# Antibody Fv variants against an ArsR family regulator

Target, an ArsR family transcriptional regulator from Actinomycetota: MSRTLATIECAPASSAQLMSAAEAELLANLLKALADPVRLRLLRLVAESPGTTACGCHLPAALGISQPTLSHHLKKLIDAGLLIREQRGRWAHYRLASTSLDPVQGLLDTCR

Starting Fv: VH: QVQLQQSGPRLVRPSQTLSLTCAISGDSITSEFVSWSWIRQSPSRGLEWLGRTLYDDEWINDYAVSVKSRITVNPDTSRNQFTLQLNSVTPEDTALYYCARFDVDTHAFGIWGQGTLVTVSS VL: QSALTQPASVSGSPGQSITISCTGTSSDGGYLIFVSWYQQHPDKAPKVLLYEVSKRPSGVSSRFSGSKSGNTASLTISGLQAEDQADYHCSSYFGIGLVVFGGGTKLTVL

Co-folded model of the target and the binder:
Amino acid sequence: MSRTLATIECAPASSAQLMSAAEAELLANLLKALADPVRLRLLRLVAESPGTTACGCHLPAALGISQPTLSHHLKKLIDAGLLIREQRGRWAHYRLASTSLDPVQGLLDTCR
Amino acid sequence: QVQLQQSGPRLVRPSQTLSLTCAISGDSITSEFVSWSWIRQSPSRGLEWLGRTLYDDEWINDYAVSVKSRITVNPDTSRNQFTLQLNSVTPEDTALYYCARFDVDTHAFGIWGQGTLVTVSS
Amino acid sequence: QSALTQPASVSGSPGQSITISCTGTSSDGGYLIFVSWYQQHPDKAPKVLLYEVSKRPSGVSSRFSGSKSGNTASLTISGLQAEDQADYHCSSYFGIGLVVFGGGTKLTVL
Repeated sequence: MSRTLATIECAPASSAQLMSAAEAELLANLLKALADPVRLRLLRLVAESPGTTACGCHLPAALGISQPTLSHHLKKLIDAGLLIREQRGRWAHYRLASTSLDPVQGLLDTCR
Repeated sequence: QVQLQQSGPRLVRPSQTLSLTCAISGDSITSEFVSWSWIRQSPSRGLEWLGRTLYDDEWINDYAVSVKSRITVNPDTSRNQFTLQLNSVTPEDTALYYCARFDVDTHAFGIWGQGTLVTVSS
Repeated sequence: QSALTQPASVSGSPGQSITISCTGTSSDGGYLIFVSWYQQHPDKAPKVLLYEVSKRPSGVSSRFSGSKSGNTASLTISGLQAEDQADYHCSSYFGIGLVVFGGGTKLTVL
């Protein structure tokens, strides 16, 4: 029953589709918004706060940064759709928009 | 009350540059938590976001992949306006062009210009 | 082709309710994150009807409502009126200034 081993032919390229330019641009922009130590710390702090919401009044002290520096990073995260700004009286509150990370999580799951 | 007033030529020849201006009244082009966009509409493509400018301690521009190599959006703080430049136009760039203000707090375009129909033909 | 798919047209009679769908395709970058709906009458600029899926700006009738389930958003118009005859566009904001629009839906009131 022994047979000569057949040469394995090179298969055509996988049927997997190349990521579209549009999806690649979206994922790259989300990752750029995350690619900063202050923004990562800020995002985690909000995510771990009660109701996934933090008051802007406490954030400078918690992160050890100036108010202008905090404002810069908050704007980046809000523009990326990762935080939502909600005015509650005199202080703005920042809530995690966790579903905004689903595309990045999907990419990372593909790479595991 | 914020208003956006558009101006610019309505006929452009192929290979030339399409240039439109959007003047802002009742708001500042440097206002926080807003951005300023160009959007076009054609029967074949519907509404298509083209690009934006915004001020966040510096000017930030973002452009749609489909036009990124040909587009520039320029703010002008002294005139409180912003412009669209689209280079190397073809008949496929024939469309109704809008400027619009995006509000980050609503994630929507709440304020639109009146629209400018631009025809690209010989 | 748009990353957000809408039916090309829908129709209804006065007093009925109609629903317009908007479905995203993630492989085309059509994630439904912050969904908005715009109404556009002929020769007019679009006007925001709903933002953040279901929130109505001041002055928009409560006959307009929105929802999202999975990667499909829906605009529902109850008590259909002749003035509702228009084009309707969905959009999603993905952050970093990226906005995608659906192909649009023409609503005819019979």

The site spans two helical stretches of the target, Glu23 to Leu30 and Ser71 to Ala80, the strand from Leu83 to Glu86, and the region from Arg95 to Pro103. It mixes hydrophobic side chains, such as Leu26 and Ile78, with charged ones, such as Lys75, Asp79 and Arg85.

Binder residues carry HC or LC for the heavy or light chain and are numbered sequentially along each; residues without a chain label belong to the target. Each round compares one mutation with the parent, the best design so far. The structures are computed models, so every effect on binding is a prediction rather than a measurement.

## The surfaces around target Arg85 and Leu26

Round 1 puts glutamine in place of HC Phe33, and it seems from the prediction that this variant binds far less strongly than the parent. In CDR-H1, the phenylalanine rests against Lys75 and Arg85, whose long side chains offer a ring plenty of surface. The variant cannot be placed reliably on the target, so blaming the lost packing is only an inference. Phenylalanine stays.

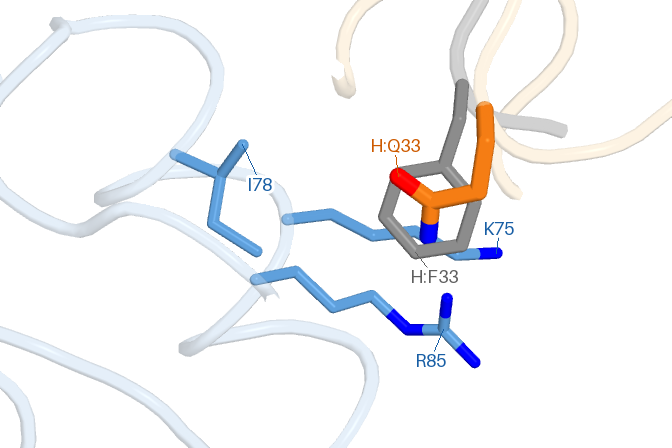
Glutamine (orange) in place of HC Phe33 (gray), with target Lys75, Ile78 and Arg85 in blue. These views use one predicted model apiece and draw its polar contacts as dashes; the description keeps to bonds found in a majority of the models.

Round 2 tries tryptophan in place of LC Tyr31, and predicted binding parallels the parent's. The CDR-L1 tyrosine hydrogen-bonds to Glu23 and lies against Leu26 and Pro103. Tryptophan gives up the hydrogen bond and the Leu26 contact but leans on Glu23 and Pro103, which suggests that either ring can cover this patch. Tyrosine is kept.

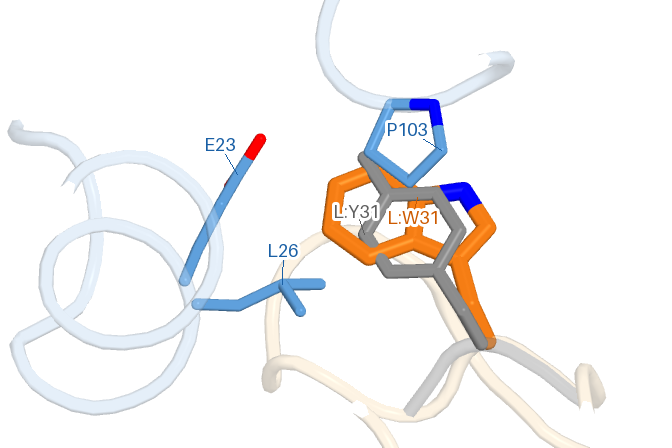
Tryptophan in place of LC Tyr31, with target Glu23, Leu26 and Pro103.

Round 3 has leucine in place of LC Phe94. According to the prediction, this variant binds far better than the parent. Both side chains reach from CDR-L3 to Leu26, and elsewhere LC Leu98 loses its contact with Glu25. Leucine may fit the space more comfortably, but the contacts do not explain so large a gain. This variant becomes the parent.

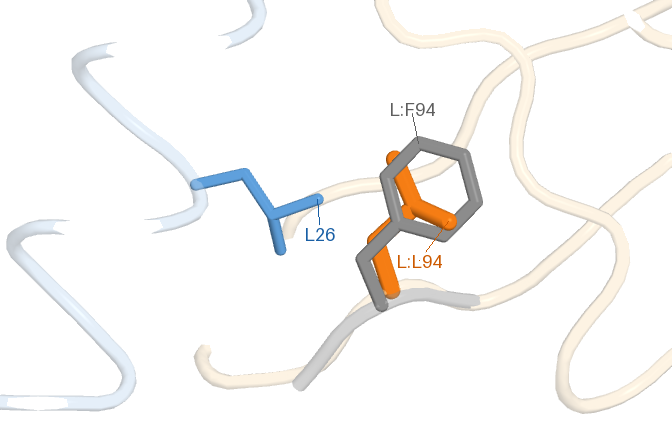
Leucine in place of LC Phe94, with target Leu26.

In round 4, what lysine in place of LC Tyr31 does to predicted binding is reduce it. The parent's tyrosine hydrogen-bonds to Glu23 and packs against Glu23, Leu26 and Pro103, whereas lysine only grazes Asp102. The backbone hydrogen bond from LC Ser27 to Ser20 also disappears. Since tryptophan is tolerated, the patch probably favors a broad ring over a flexible, charged chain. The parent stands.

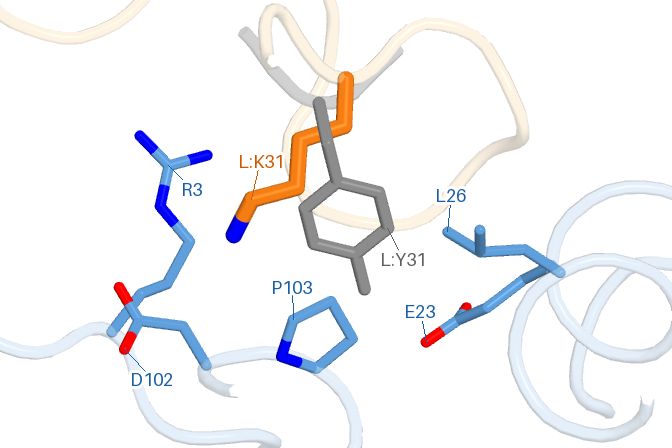
Lysine in place of LC Tyr31, with target Glu23, Leu26, Asp102 and Pro103.

Round 5 sets glutamate in place of HC Phe33: a probable impairment, and a large one in the model. Glutamate still touches Arg85 and adds a salt bridge to it, but it abandons the packing against Lys75. A complementary charge is apparently a poor substitute for the ring, consistent with the result for polar glutamine. The mutation is dropped.

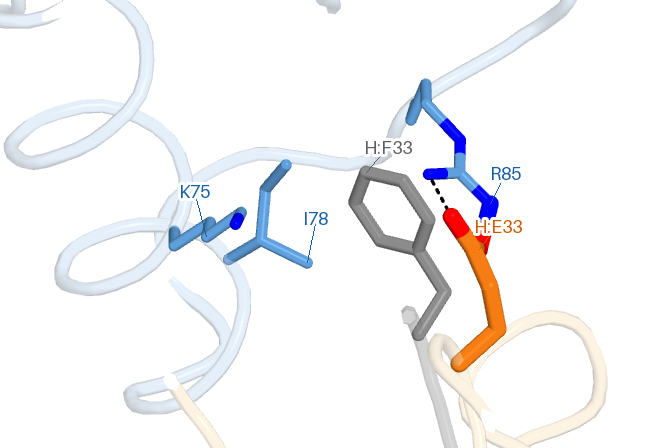
Glutamate in place of HC Phe33, with target Lys75, Ile78 and Arg85.

## Target Asp79, the neighboring helix and the strands

In round 6, phenylalanine in place of HC Val104 seems to help predicted binding. Valine in this CDR-H3 position meets Ile78 alone, while the larger ring covers Ile78 and Asp79. Elsewhere, HC His107 gains a hydrogen bond to the Ile78 backbone, LC Glu52 gains a salt bridge with Arg95, and LC Ile96 settles against Asp79. Framework residues HC Val65 and HC Lys68 let go of Glu25. A closer fit around the end of the helix plausibly outweighs that loss, and HC Phe104 is carried forward alongside LC Leu94.

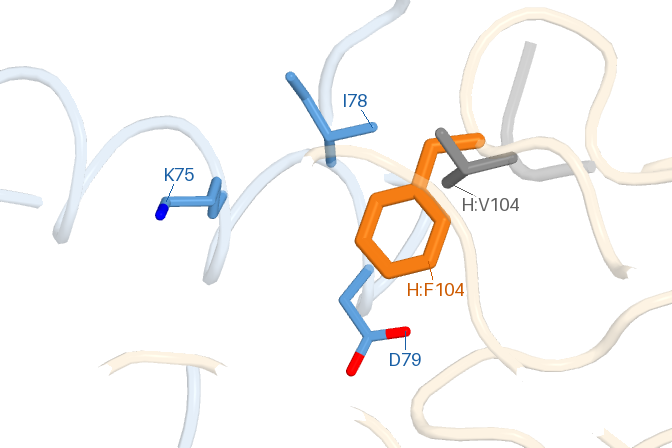
Phenylalanine in place of HC Val104, with target Lys75, Ile78 and Asp79.

Round 7 puts glycine in place of LC Ile96, and it seems from the model that the variant binds about as strongly as the parent. This CDR-L3 isoleucine contacts Asn29, Asp79 and Ala80. Glycine loses that packing but retains the backbone-to-backbone hydrogen bond with Asp79, while LC Leu98 regains Glu25. The main chain may matter more than the side chain here. Isoleucine stays.

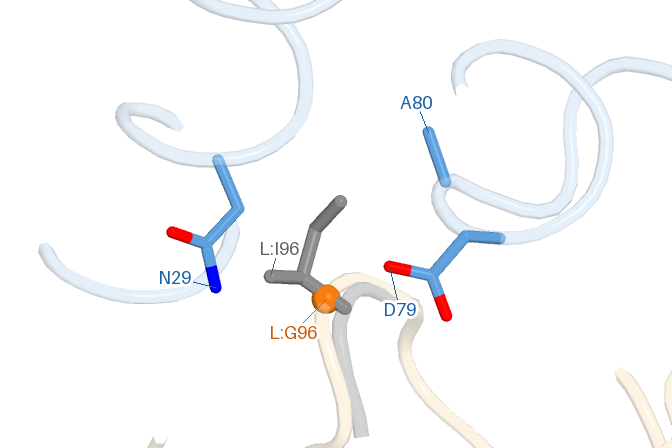
Glycine in place of LC Ile96, with target Asn29, Asp79 and Ala80.

With arginine in place of LC Lys55 in round 8, computed binding matches the parent's. The CDR-L2 lysine forms a salt bridge with Glu86 but also sits near the positive Arg95. Arginine keeps the like-charged neighbor and loses the bridge, so that bridge probably contributes little overall. The parent is unchanged.

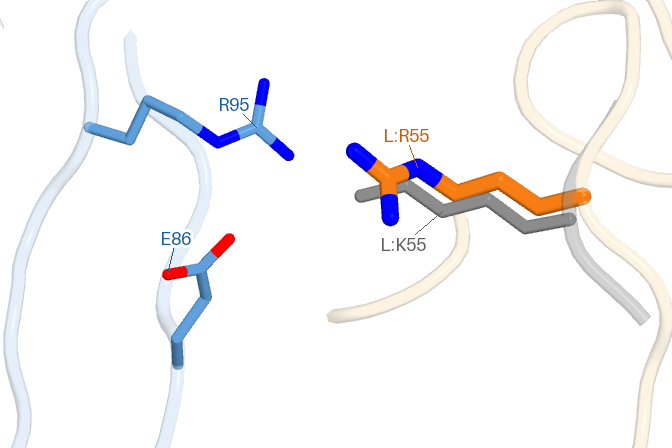
Arginine in place of LC Lys55, with target Glu86 and Arg95.

Round 9 tries isoleucine in place of LC Gly95. According to the prediction, the variant binds far worse than the parent. The CDR-L3 glycine only brushes Asp79 and Ala80, whereas isoleucine presses against Leu26, Asn29, Leu30 and Ala80, and LC Ile96 loses its own contact with Ala80. More contact need not mean a better fit: the branched side chain may crowd the helices or strain a loop shape that glycine allows. Glycine is retained.

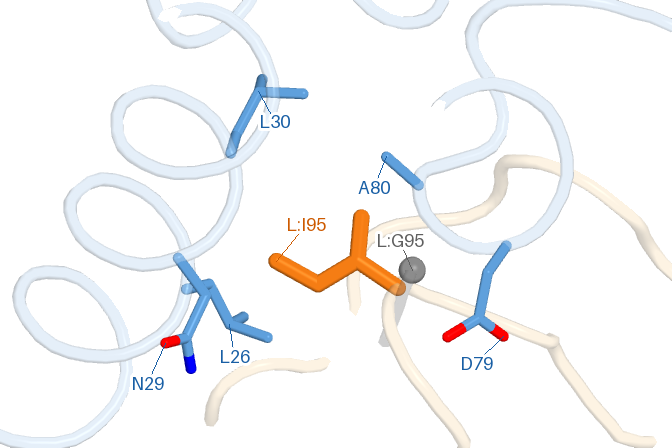
Isoleucine in place of LC Gly95, with target Leu26, Asn29, Leu30, Asp79 and Ala80.

In round 10, what tyrosine in place of HC His107 does to modeled binding is essentially nothing. Both CDR-H3 residues hydrogen-bond to the Ile78 backbone. Tyrosine also bonds to the Leu83 backbone and lies over Gly81, and HC Lys68 recovers its salt bridge with Glu25. The cost of stripping water from these polar groups may cancel the additions. Histidine stays.

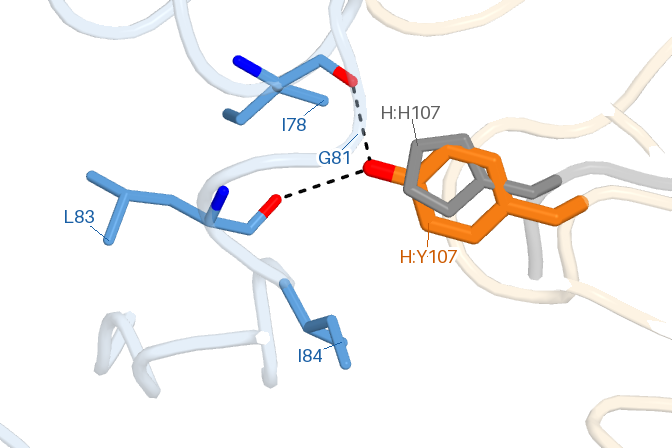
Tyrosine in place of HC His107, with target Ile78, Gly81, Leu83 and Ile84.

Round 11 sets tyrosine in place of LC Leu94: a probable wash for predicted binding. In this parent, leucine only skims Leu26, while tyrosine packs against it. LC Ile33 also reaches Leu26, HC Val65 meets Glu25, and the LC Gly95 backbone hydrogen-bonds to Asn29. Leucine's advantage over phenylalanine therefore cannot be read as a simple dislike of rings; the added contacts or the changed parent may account for the difference. Leucine is kept.

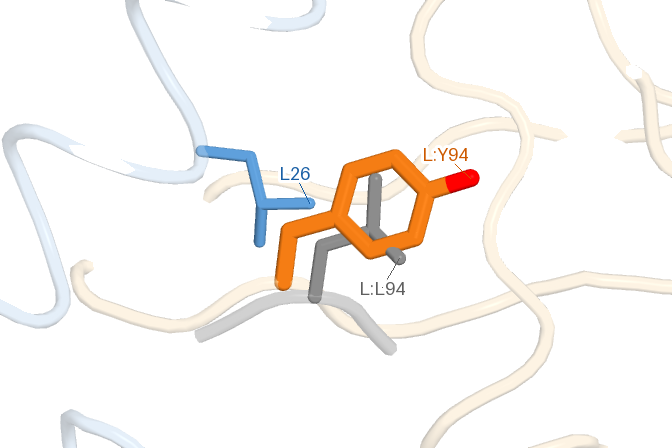
Tyrosine in place of LC Leu94, with target Leu26.

In round 12, serine in place of LC Ile96 seems to do nothing to predicted binding. Serine keeps the Asn29 contact and the main-chain hydrogen bond with Asp79 but no longer packs against Asp79 or Ala80. Isoleucine, glycine and serine all share that bond and fare alike, which supports a mainly backbone role. The parent stands.

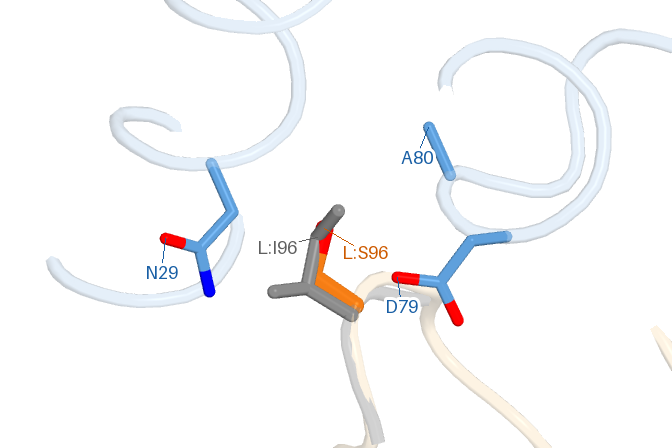
Serine in place of LC Ile96, with target Asn29, Asp79 and Ala80.

## CDR-H3 and the CDR-L1 edge

Round 13 puts asparagine in place of HC Phe104, and it seems from the prediction that the variant binds less strongly than the parent. Asparagine touches Ile78 but not Asp79, and HC His107 loses its hydrogen bond to the Ile78 backbone. The framework contacts with Glu25 return and LC Leu94 closes on Leu26, without making up the deficit. The pattern resembles that of valine, suggesting that the large ring helps seat the loop. Phenylalanine stays.

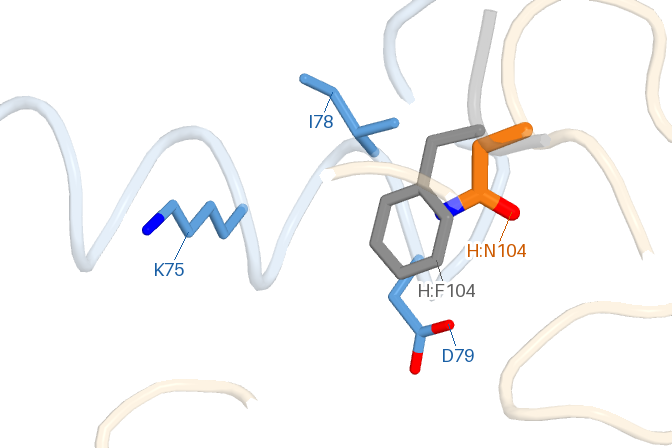
Asparagine in place of HC Phe104, with target Lys75, Ile78 and Asp79.

With glutamine in place of HC Asp105 in round 14, the variant underperforms the parent in computed binding. Aspartate forms a salt bridge with Arg85, which neutral glutamine hardly reaches. Again the bond from HC His107 to Ile78 goes as HC Val65 and HC Lys68 return to Glu25. The charge pair probably helps hold CDR-H3 in position, and aspartate is retained.

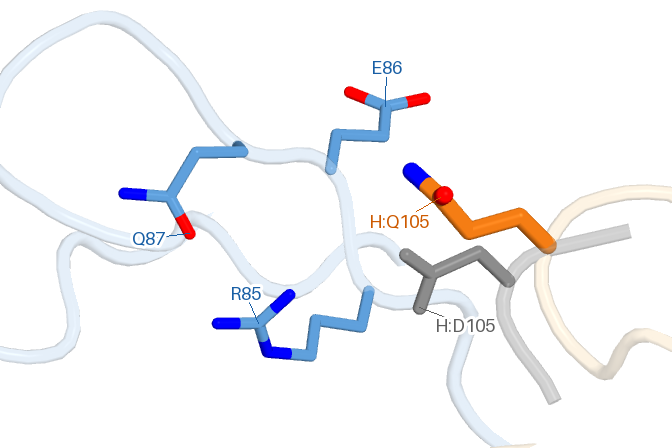
Glutamine in place of HC Asp105, with target Arg85, Glu86 and Gln87.

Round 15 has isoleucine in place of LC Asp28. According to the prediction, this variant binds better than the parent. The CDR-L1 aspartate makes only glancing contact with Ala22, and isoleucine has no consistent target contact, while LC Tyr31 loses both its hydrogen bond and its packing with Glu23. These contacts do not explain the gain, though a change in loop shape or the removal of negative charge near an acidic helix might. The mutation is carried forward.

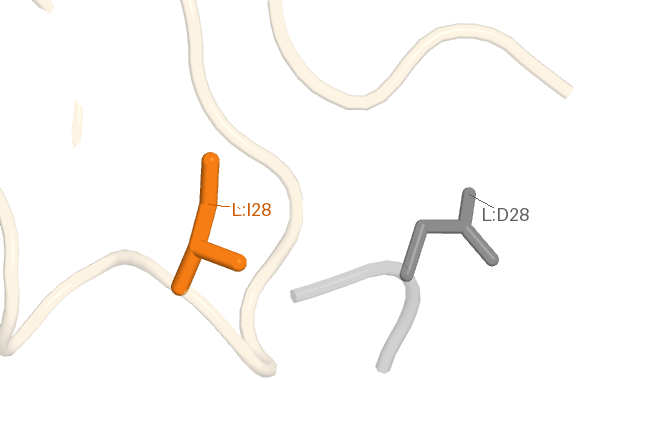
Isoleucine in place of LC Asp28, with the old binder overlaid on the new pose and no target residue near enough to draw.

## The whole interface

The best design overall combines LC Leu94, HC Phe104 and LC Ile28. It is predicted to bind far better than the starting Fv, and its interface is modeled with confidence.

Final Fv: VH: QVQLQQSGPRLVRPSQTLSLTCAISGDSITSEFVSWSWIRQSPSRGLEWLGRTLYDDEWINDYAVSVKSRITVNPDTSRNQFTLQLNSVTPEDTALYYCARFDFDTHAFGIWGQGTLVTVSS VL: QSALTQPASVSGSPGQSITISCTGTSSIGGYLIFVSWYQQHPDKAPKVLLYEVSKRPSGVSSRFSGSKSGNTASLTISGLQAEDQADYHCSSYLGIGLVVFGGGTKLTVL

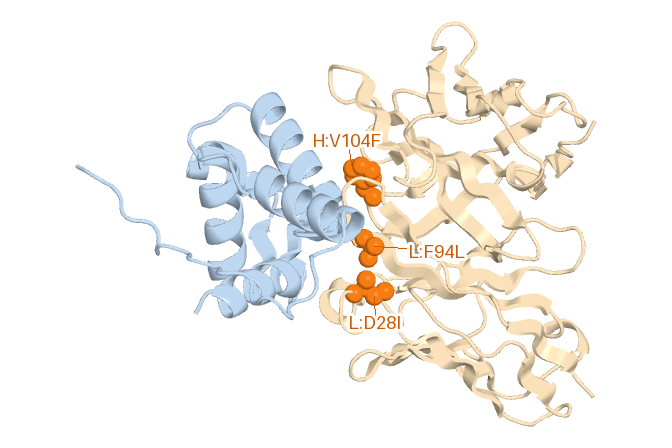
The final complex, with the target in pale blue, the binder in pale orange and side chains that differ from the start as orange spheres.

On the heavy chain, the predictions favor phenylalanine at HC 33, against Lys75, Ile78 and Arg85, and at HC 104, over Ile78 and Asp79. They also favor an acid at HC 105 to pair with Arg85, while either histidine or tyrosine at HC 107 can bond to the Ile78 backbone. HC Glu32 and HC Asp56 pair with Lys75, HC Arg52 and LC Tyr93 engage Asp79, and LC Phe34 covers Gly81, Ile84 and Ala97, although no round tests these positions.

On the light chain, the predictions favor an aromatic ring at LC 31 against Pro103, leucine or tyrosine at LC 94 beside Leu26, glycine at LC 95, and isoleucine over aspartate at LC 28. LC 96 accepts smaller residues with its backbone bond to Asp79 intact, and LC 55 takes lysine or arginine. The models argue against polar replacements for the phenylalanines at HC 33 and HC 104, loss of the charge at HC 105, lysine at LC 31, phenylalanine at LC 94 and bulk at LC 95.